Scientist: What is the target, and what do we start from?

Colleague: It is tRNA(adenine(34)) deaminase, which converts adenosine to inosine at the tRNA wobble position. The binder is a helical minibinder of 63 residues.

Scientist: For reference, the target sequence is: MINDKHFMDIANLEAQKAFQRGDYPAGCVIVKKGEIITKASSKGITTNNVTAHAELIAISKACKKLKTRFLEDVVVYTNIEPCLMCAKAMVYARIKKVVYGTEHQEYGNKKTFDILKQNGIGKDIEVVSGLDKNKASELLDKFFKTKTQI

The starting binder is: SMYSMFSGVFEVFREFRKKRGSDATGREDVYNDLKDFVKYTDPDASDEDLEESASILANALFQ

Folding the sequences together gives this model.
Amino acid sequence: MINDKHFMDIANLEAQKAFQRGDYPAGCVIVKKGEIITKASSKGITTNNVTAHAELIAISKACKKLKTRFLEDVVVYTNIEPCLMCAKAMVYARIKKVVYGTEHQEYGNKKTFDILKQNGIGKDIEVVSGLDKNKASELLDKFFKTKTQI
Amino acid sequence: SMYSMFSGVFEVFREFRKKRGSDATGREDVYNDLKDFVKYTDPDASDEDLEESASILANALFQ
């Protein structure tokens, strides 16, 4: 029925929405028991809100909808590797599984969750990387080329 | 390609249409099926979100 590829495609759909508005093309879907709880697109540029990352928006909405601070039984799907801010938010929310697509290069060859885990943070988070990474990287390439030309 | 961008969604959408006996191929009919599909997979989506999602998916499907 519905699988990881489907949920990641929904995250990329949210990223496409962000791209069309002129926002950074990141999307996030939070899933519980095979069902979408929330989804969000990045809104940082168009709302002048430096913390308006898709992952933070989705986590906040999921906590409100489920009336809890803790999301231990969800899977997070996001098309671009979470930054340190969003990765730490997932630790605070006690999220146990994250699936992401493409890496961002801000931290050289070090992955965000590896940085946290090397510092004793979020050691129990299962991280799956690279799912549909080409889809996410293609959209990122379009975004930066469009932004450069304007 | 835009179709390949959402191929996993379209695989599930195809099964959704099959179960409903939907076989129309026109853009408007498929767009309405996409709205129903998005609502089925995300029941809490707003009407605006349904229409935006269905529009992007329809564009990808009919390019």
């Amino acid at each position: 029925m519905i699988n990881d590829k489907h949920f990641m495609d929904i995250a990329n759909l949210e990223a496409q929405k962000a791209f069309q508005r002129g926002d950074y093309p990141a999307g996030c879907v939070i899933v519980k028991k095979g069902e979408i709880i929330t989804k969000a697109s990045s809104k940082g540029i168009t709302t002048n809100n430096v913390t308006a990352h898709a992952e933070l928006i989705a986590i906040s909405k999921a906590c409100k909808k489920l009336k809890t601070r803790f999301l231990e039984d969800v899977v997070v799907y996001t098309n671009i590797e979470p930054c340190l801010m969003c990765a730490k938010a997932m630790v605070y929310a006690r999220i146990k599984k994250v699936v992401y697509g493409t890496e961002h290069q801000e931290y050289g060859n070090k992955k965000t969750f590896d940085i946290l885990k090397q510092n004793g943070i979020g050691k129990d988070i299962e991280v799956v990387s690279g799912l549909d990474k080409n889809k996410a990287s293609e959209l990122l390439d379009k975004f930066f080329k469009t932004k450069t030309q304007i | 390609s835009m179709y390949s961008m959402f191929s996993g969604v379209f695989e599930v959408f195809r099964e959704f249409r099959k179960k409903r006996g939907s076989d129309a191929t026109g853009r408007e009919d498929v767009y309405n099926d996409l709205k129903d599909f998005v609502k089925y997979t995300d029941p809490d989506a707003s009407d605006e979100d349904l229409e935006e999602s269905a529009s992007i998916l329809a564009n990808a499907l009919f390019q």

Where is the site?

Colleague: It lies mainly along the target's first helix, from I2 to Q20, with strand residues I36 and K39 and helical residues such as K65 and K135 nearby. Every structure here, and every effect on binding, comes from a computed prediction rather than a measurement.

Scientist: Take the first round. How does the binder mutation S4E affect the favourability of binding?

Colleague: It is predicted to be essentially unaffected. In the binder's first helix, S4 and E4 both hydrogen-bond to target K135 through the backbone, which may explain why the side chain matters little. S4 stays.

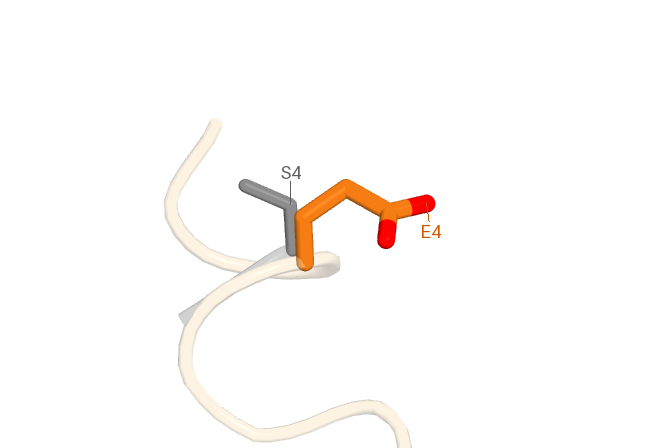
S4E, with no target residue near enough to draw; close-ups show the old side chain in gray, the new in orange and target residues in blue. Here and below, any dashes link polar atoms that lie close in one sampled model; the text follows the consensus of the predictions, so the two can differ.

Scientist: Is the variant with both D44S and S53L a stronger or weaker binder than the running best?

Colleague: Much weaker, by prediction, so neither is kept. Loop residue D44 forms a salt bridge with target K65, which serine only grazes. In the third helix, S53 hydrogen-bonds to target K17, whereas leucine rests against target L13 and K17. Binder F37 also loses contact with target H6. Losing the polar pairings may be the cost, but the mutations' shares cannot be separated.

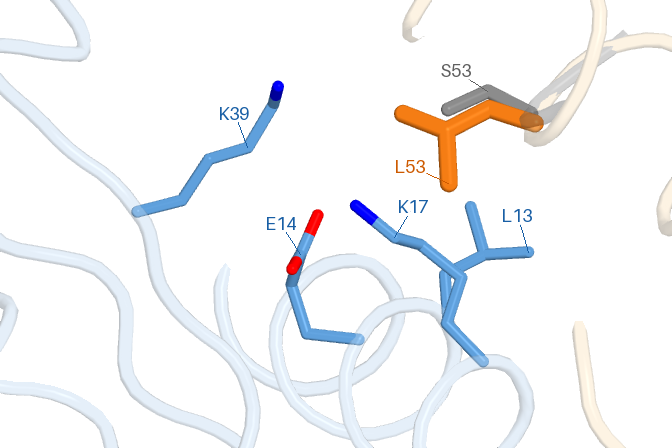
S53L with target L13, E14, K17 and K39.

Scientist: Which way does affinity move with T41E?

Colleague: Predicted affinity moves upward. T41, in the second helix, hardly reaches target H6 and I36, while the longer glutamate hydrogen-bonds to H6. That apparently outweighs the packing lost between binder V9, V12 and F37 and target I10, I2 and H6, respectively. This becomes the running best.

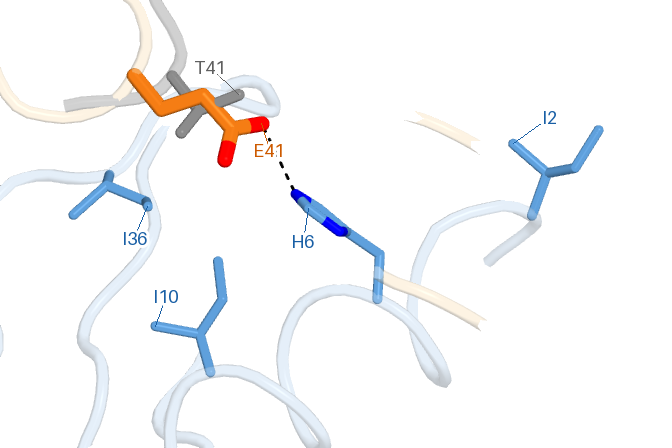
T41E with target I2, H6, I10 and I36.

Scientist: What does D44K do to the strength of the complex?

Colleague: It weakens the modelled complex. The salt bridge to target K65 disappears, and binder D42 stops packing against target K39. A lysine facing another lysine probably replaces attraction with repulsion, so D44 stays.

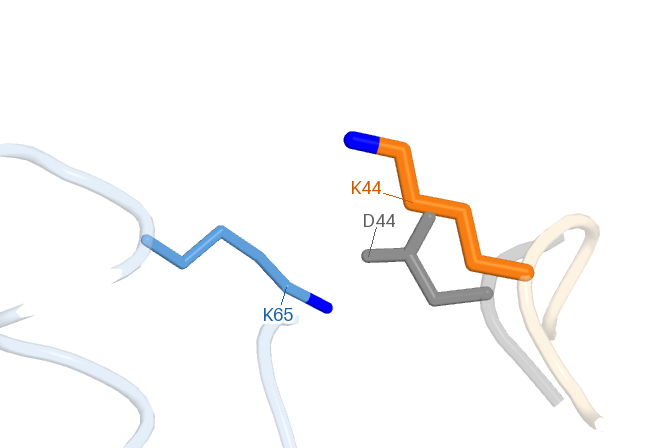
D44K with target K65.

Scientist: Should we consider E41S an upgrade, a downgrade or a lateral move?

Colleague: A predicted downgrade. Serine gives up the hydrogen bond to target H6 and only brushes H6 and I36. Its hydroxyl can form such bonds, but seems to sit on too short a side chain.

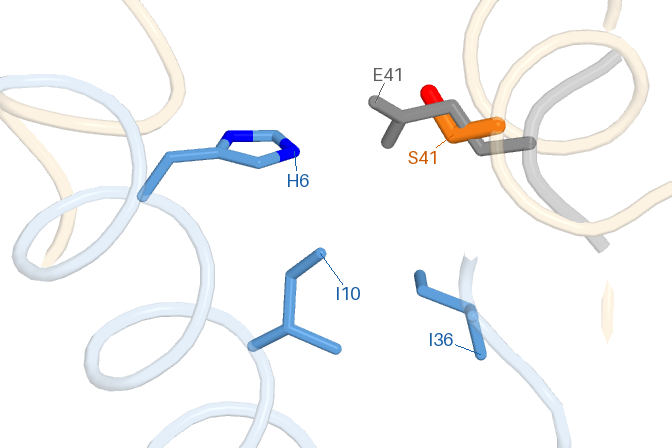
E41S with target H6, I10 and I36.

Scientist: Is E41L tolerated without loss of affinity?

Colleague: Yes, with computed affinity about unchanged. Leucine packs against target H6 instead of hydrogen-bonding to it, and binder V12 regains contact with target I2. Nonpolar contact can apparently substitute for the bond, but with no clear gain, E41 remains.

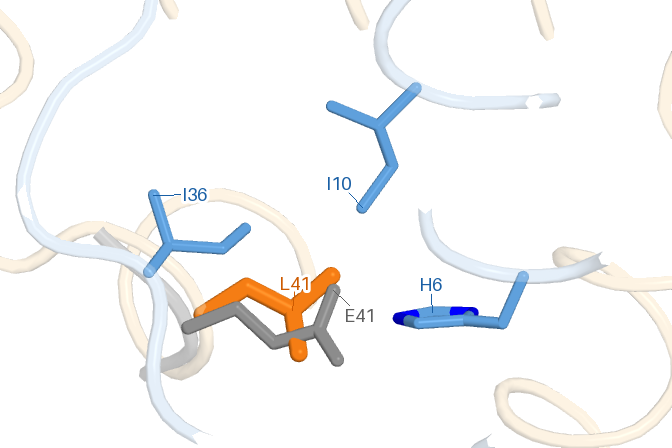
E41L with target H6, I10 and I36.

Scientist: How is the favourability of binding affected by E41A?

Colleague: It drops sharply in the prediction. Alanine loses target H6 altogether and just skims I36. A lone methyl group offers neither glutamate's hydrogen bond nor leucine's reach, which probably explains the result.

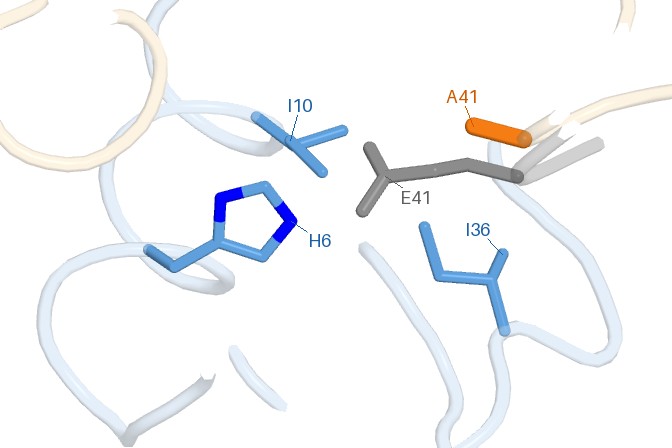
E41A with target H6, I10 and I36.

Scientist: Does V12Q make a stronger or weaker binder?

Colleague: Neither; it is predicted to be on par with the running best. Valine and glutamine both lie against target H6 from the first helix, so this contact seems not to require a hydrophobic residue. Binder M5 picks up target N12, without evident benefit. V12 stays.

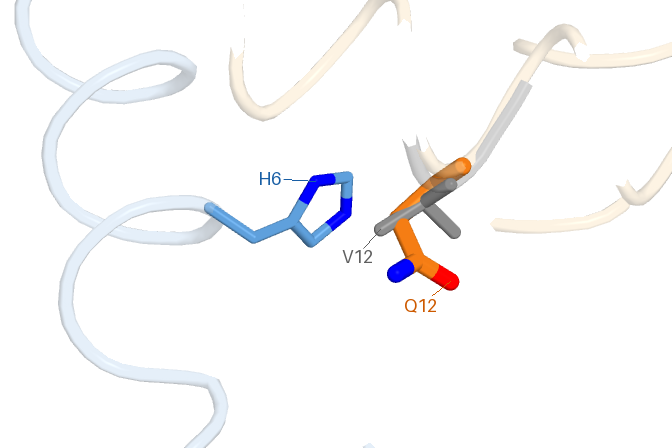
V12Q with target H6.

Scientist: In which direction does S53K move affinity?

Colleague: Steeply downward, as predicted, and the variant cannot be placed on the target with confidence. S53 hydrogen-bonds to target K17, so a long, positive side chain might crowd that spot and repel the lysine. Without a reliable structure, that remains a guess. Serine is retained.

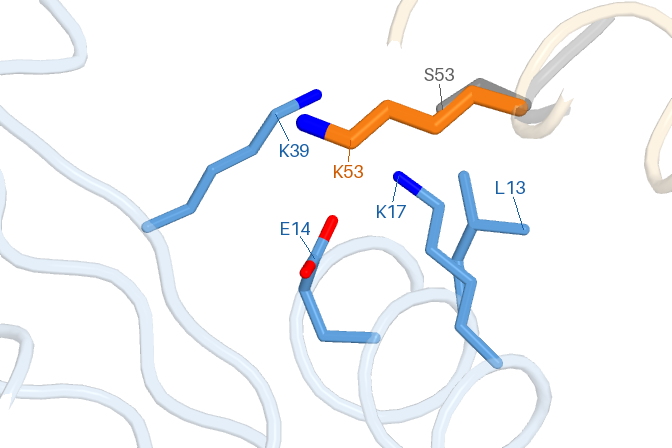
S53K laid onto the earlier design's pose, with target L13, E14, K17 and K39.

Scientist: What does F6L do to the complex?

Colleague: It is predicted to weaken it greatly, again leaving the binding arrangement uncertain. F6, in the first helix, lies across target D9, N12 and L13. Leucine is also hydrophobic, so the ring's size and flat shape are probably what count. F6 stays.

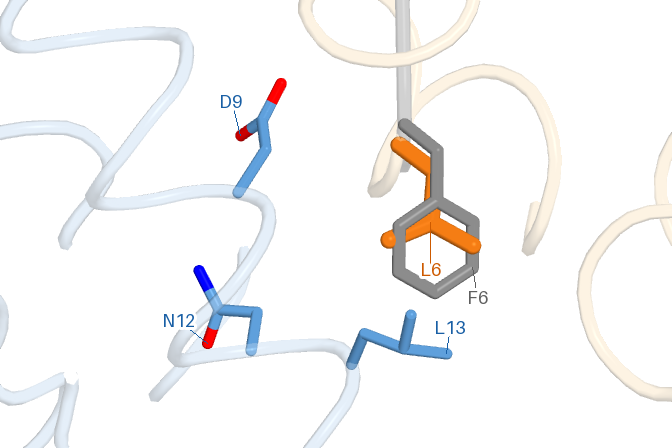
F6L with target D9, N12 and L13.

Scientist: Where does E41K stand against the running best?

Colleague: It is a downgrade in the predictions. Lysine packs against target H6 but lacks glutamate's hydrogen bond. Leucine manages without that bond, so positive charge near this lysine-rich target surface may be the problem. E41 is kept.

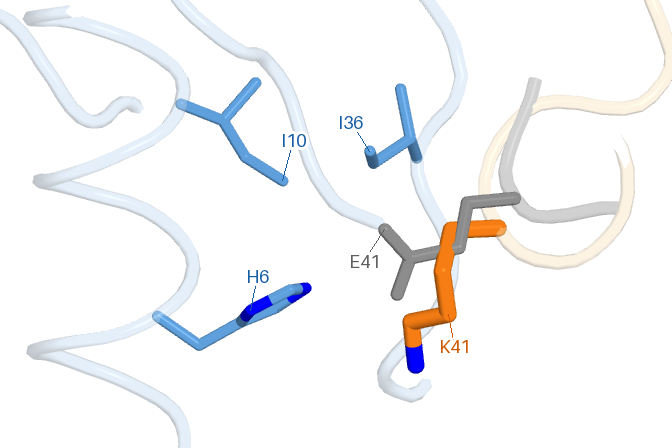
E41K with target H6, I10 and I36.

Scientist: Is affinity preserved with L57I?

Colleague: No, predicted affinity is lost. Both side chains contact target L13 from the third helix, and binder S7 even gains a backbone hydrogen bond to target D9. The contacts don't explain the loss, though isoleucine's branching near the backbone may suit the helix less well. L57 stays.

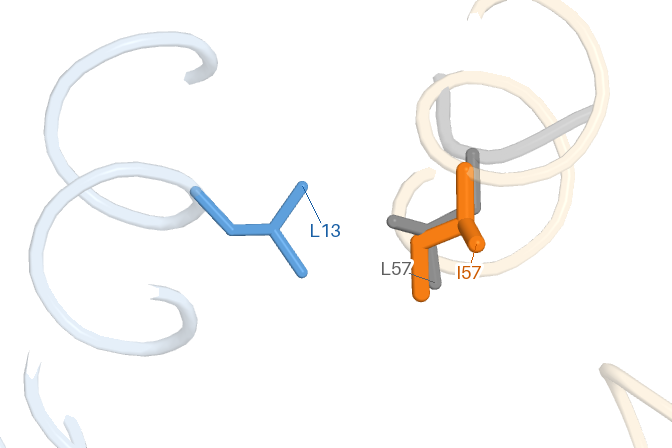
L57I with target L13.

Scientist: How does E52W affect the favourability of binding?

Colleague: The computed favourability is about the same. Tryptophan keeps this third-helix position's packing against target K17 and adds a hydrogen bond to target Q20. Giving up a negative charge near K17 might offset that addition. E52 remains.

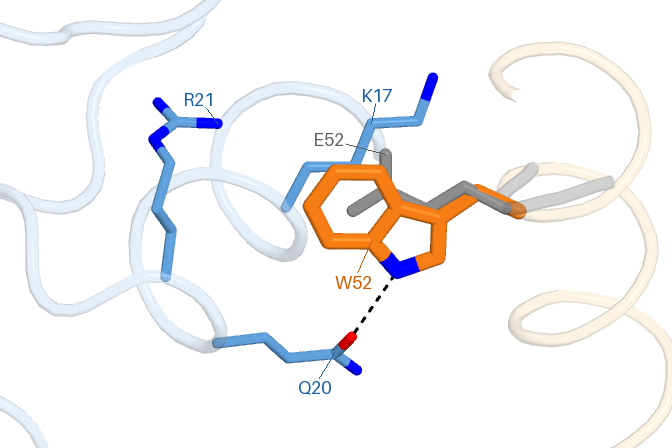
E52W with target K17, Q20 and R21.

Scientist: With F6V and D49Q together, is the binder stronger or weaker?

Colleague: It is expected to be far weaker, and no dependable pose emerges. Valine removes the ring covering target D9, N12 and L13. D49, in the third helix, starts out salt-bridged to target K17 and K39, but in the running best it only grazes K17. Given F6L, losing the ring is a plausible cause, although D49Q is not tested alone. Neither is kept.

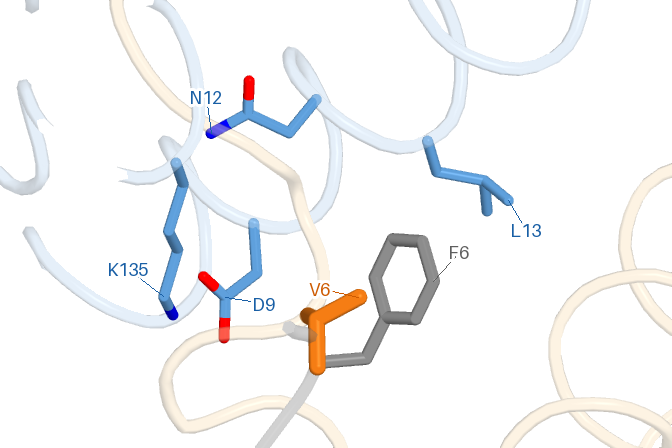
F6V laid onto the earlier design's pose, with target D9, N12, L13 and K135.

Scientist: Which way does affinity move with S7E and V9T together?

Colleague: Upward, in the prediction. Both sit in the first helix. S7 hydrogen-bonds to target K5, whereas E7 loses that bond and only skims target D9. Binder V9 packs on target D9; T9 keeps the backbone bond to D9 but packs against target H6, hydrogen-bonding to its side chain and backbone.

Binder F37 and E41 also gain packing on target H6, and E41 on I36, while binder I56 loses target Q20. Threonine adds a hydroxyl to a valine-like shape, which plausibly suits the histidine, but neither mutation can be credited alone. Both enter the running best.

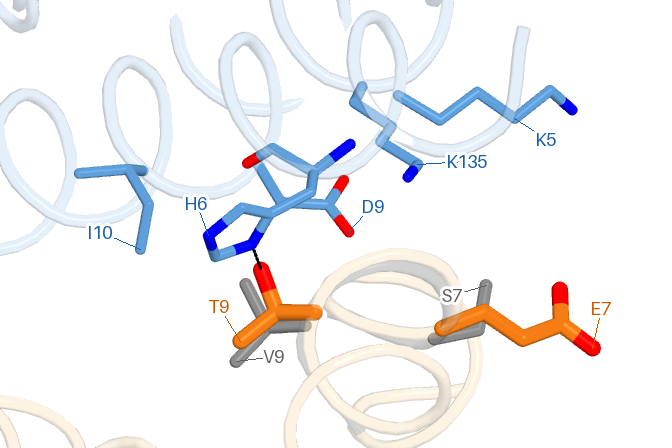
V9T and S7E with target K5, H6, D9, I10 and K135.

Scientist: What does G8N do to the strength of the complex?

Colleague: It strengthens the modelled complex. G8, in the first helix, offers only a backbone hydrogen bond to target D9. Asparagine keeps it and nestles against target I2, K5 and D9, apparently filling space that glycine leaves empty. Binder M5 gains target N12 and I56 regains Q20, while E41 loses I36. N8 is carried forward.

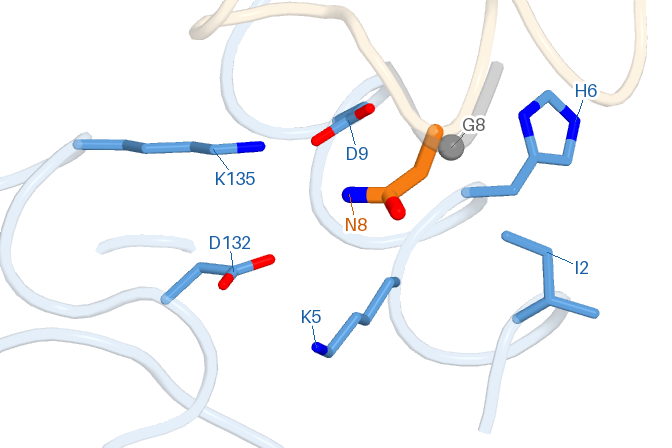
G8N with target I2, K5, H6, D9, D132 and K135.

Scientist: On this running best, is L57I an upgrade, a downgrade or a lateral move?

Colleague: A predicted downgrade, as before. Isoleucine still touches target L13. Binder T9 gains a hydrogen bond to target D9 but loses the one to the backbone of H6, and I56 loses target Q20. Seeing the loss in both backgrounds suggests that leucine's shape fits better, so it stays.

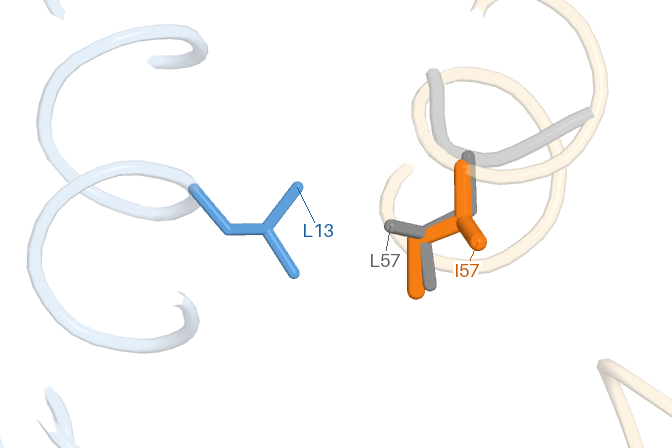
L57I with target L13.

Scientist: Which design is best overall?

Colleague: The one carrying S7E, G8N, V9T and T41E. It is predicted to bind far better than the start, with a confidently modelled interface.

Its sequence is: SMYSMFENTFEVFREFRKKRGSDATGREDVYNDLKDFVKYEDPDASDEDLEESASILANALFQ

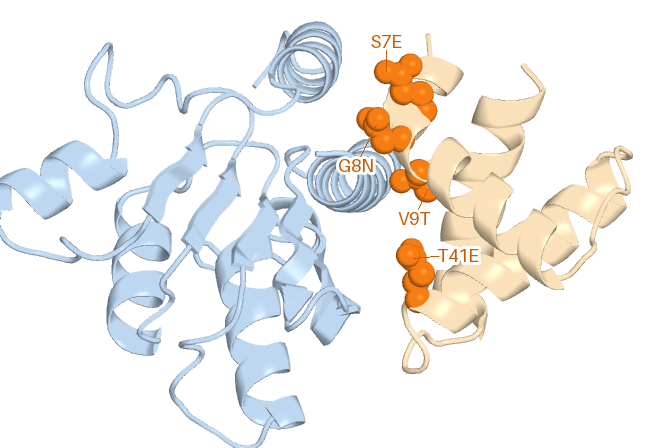
The whole final complex, with the target pale blue, the binder pale orange and side chains that differ from the start as orange spheres.

Scientist: So what does this target want from a binder?

Colleague: The predictions favor close coverage of its first helix. Target H6 is surrounded by binder T9, V12, F37 and E41. Position 41 needs reach, from glutamate that hydrogen-bonds or leucine that packs. Asparagine is favored over glycine at 8, and threonine at 9 is favored in combination with E7.

Further along, the predictions favor the ring of F6 over target D9, N12 and L13, with I56 and L57 also covering L13. They favor small, polar S53 beside target K17 and acidic D44 opposite target K65, while binder D42 pairs with target K39. Binder positions 4, 12 and 52 accept the substitutions tried, without benefit.

The things to avoid, by these predictions, are short side chains at 41, smaller aliphatic replacements for F6, isoleucine at 57, and lysine at 41, 44 or 53, where the binder faces the target's histidine and lysines.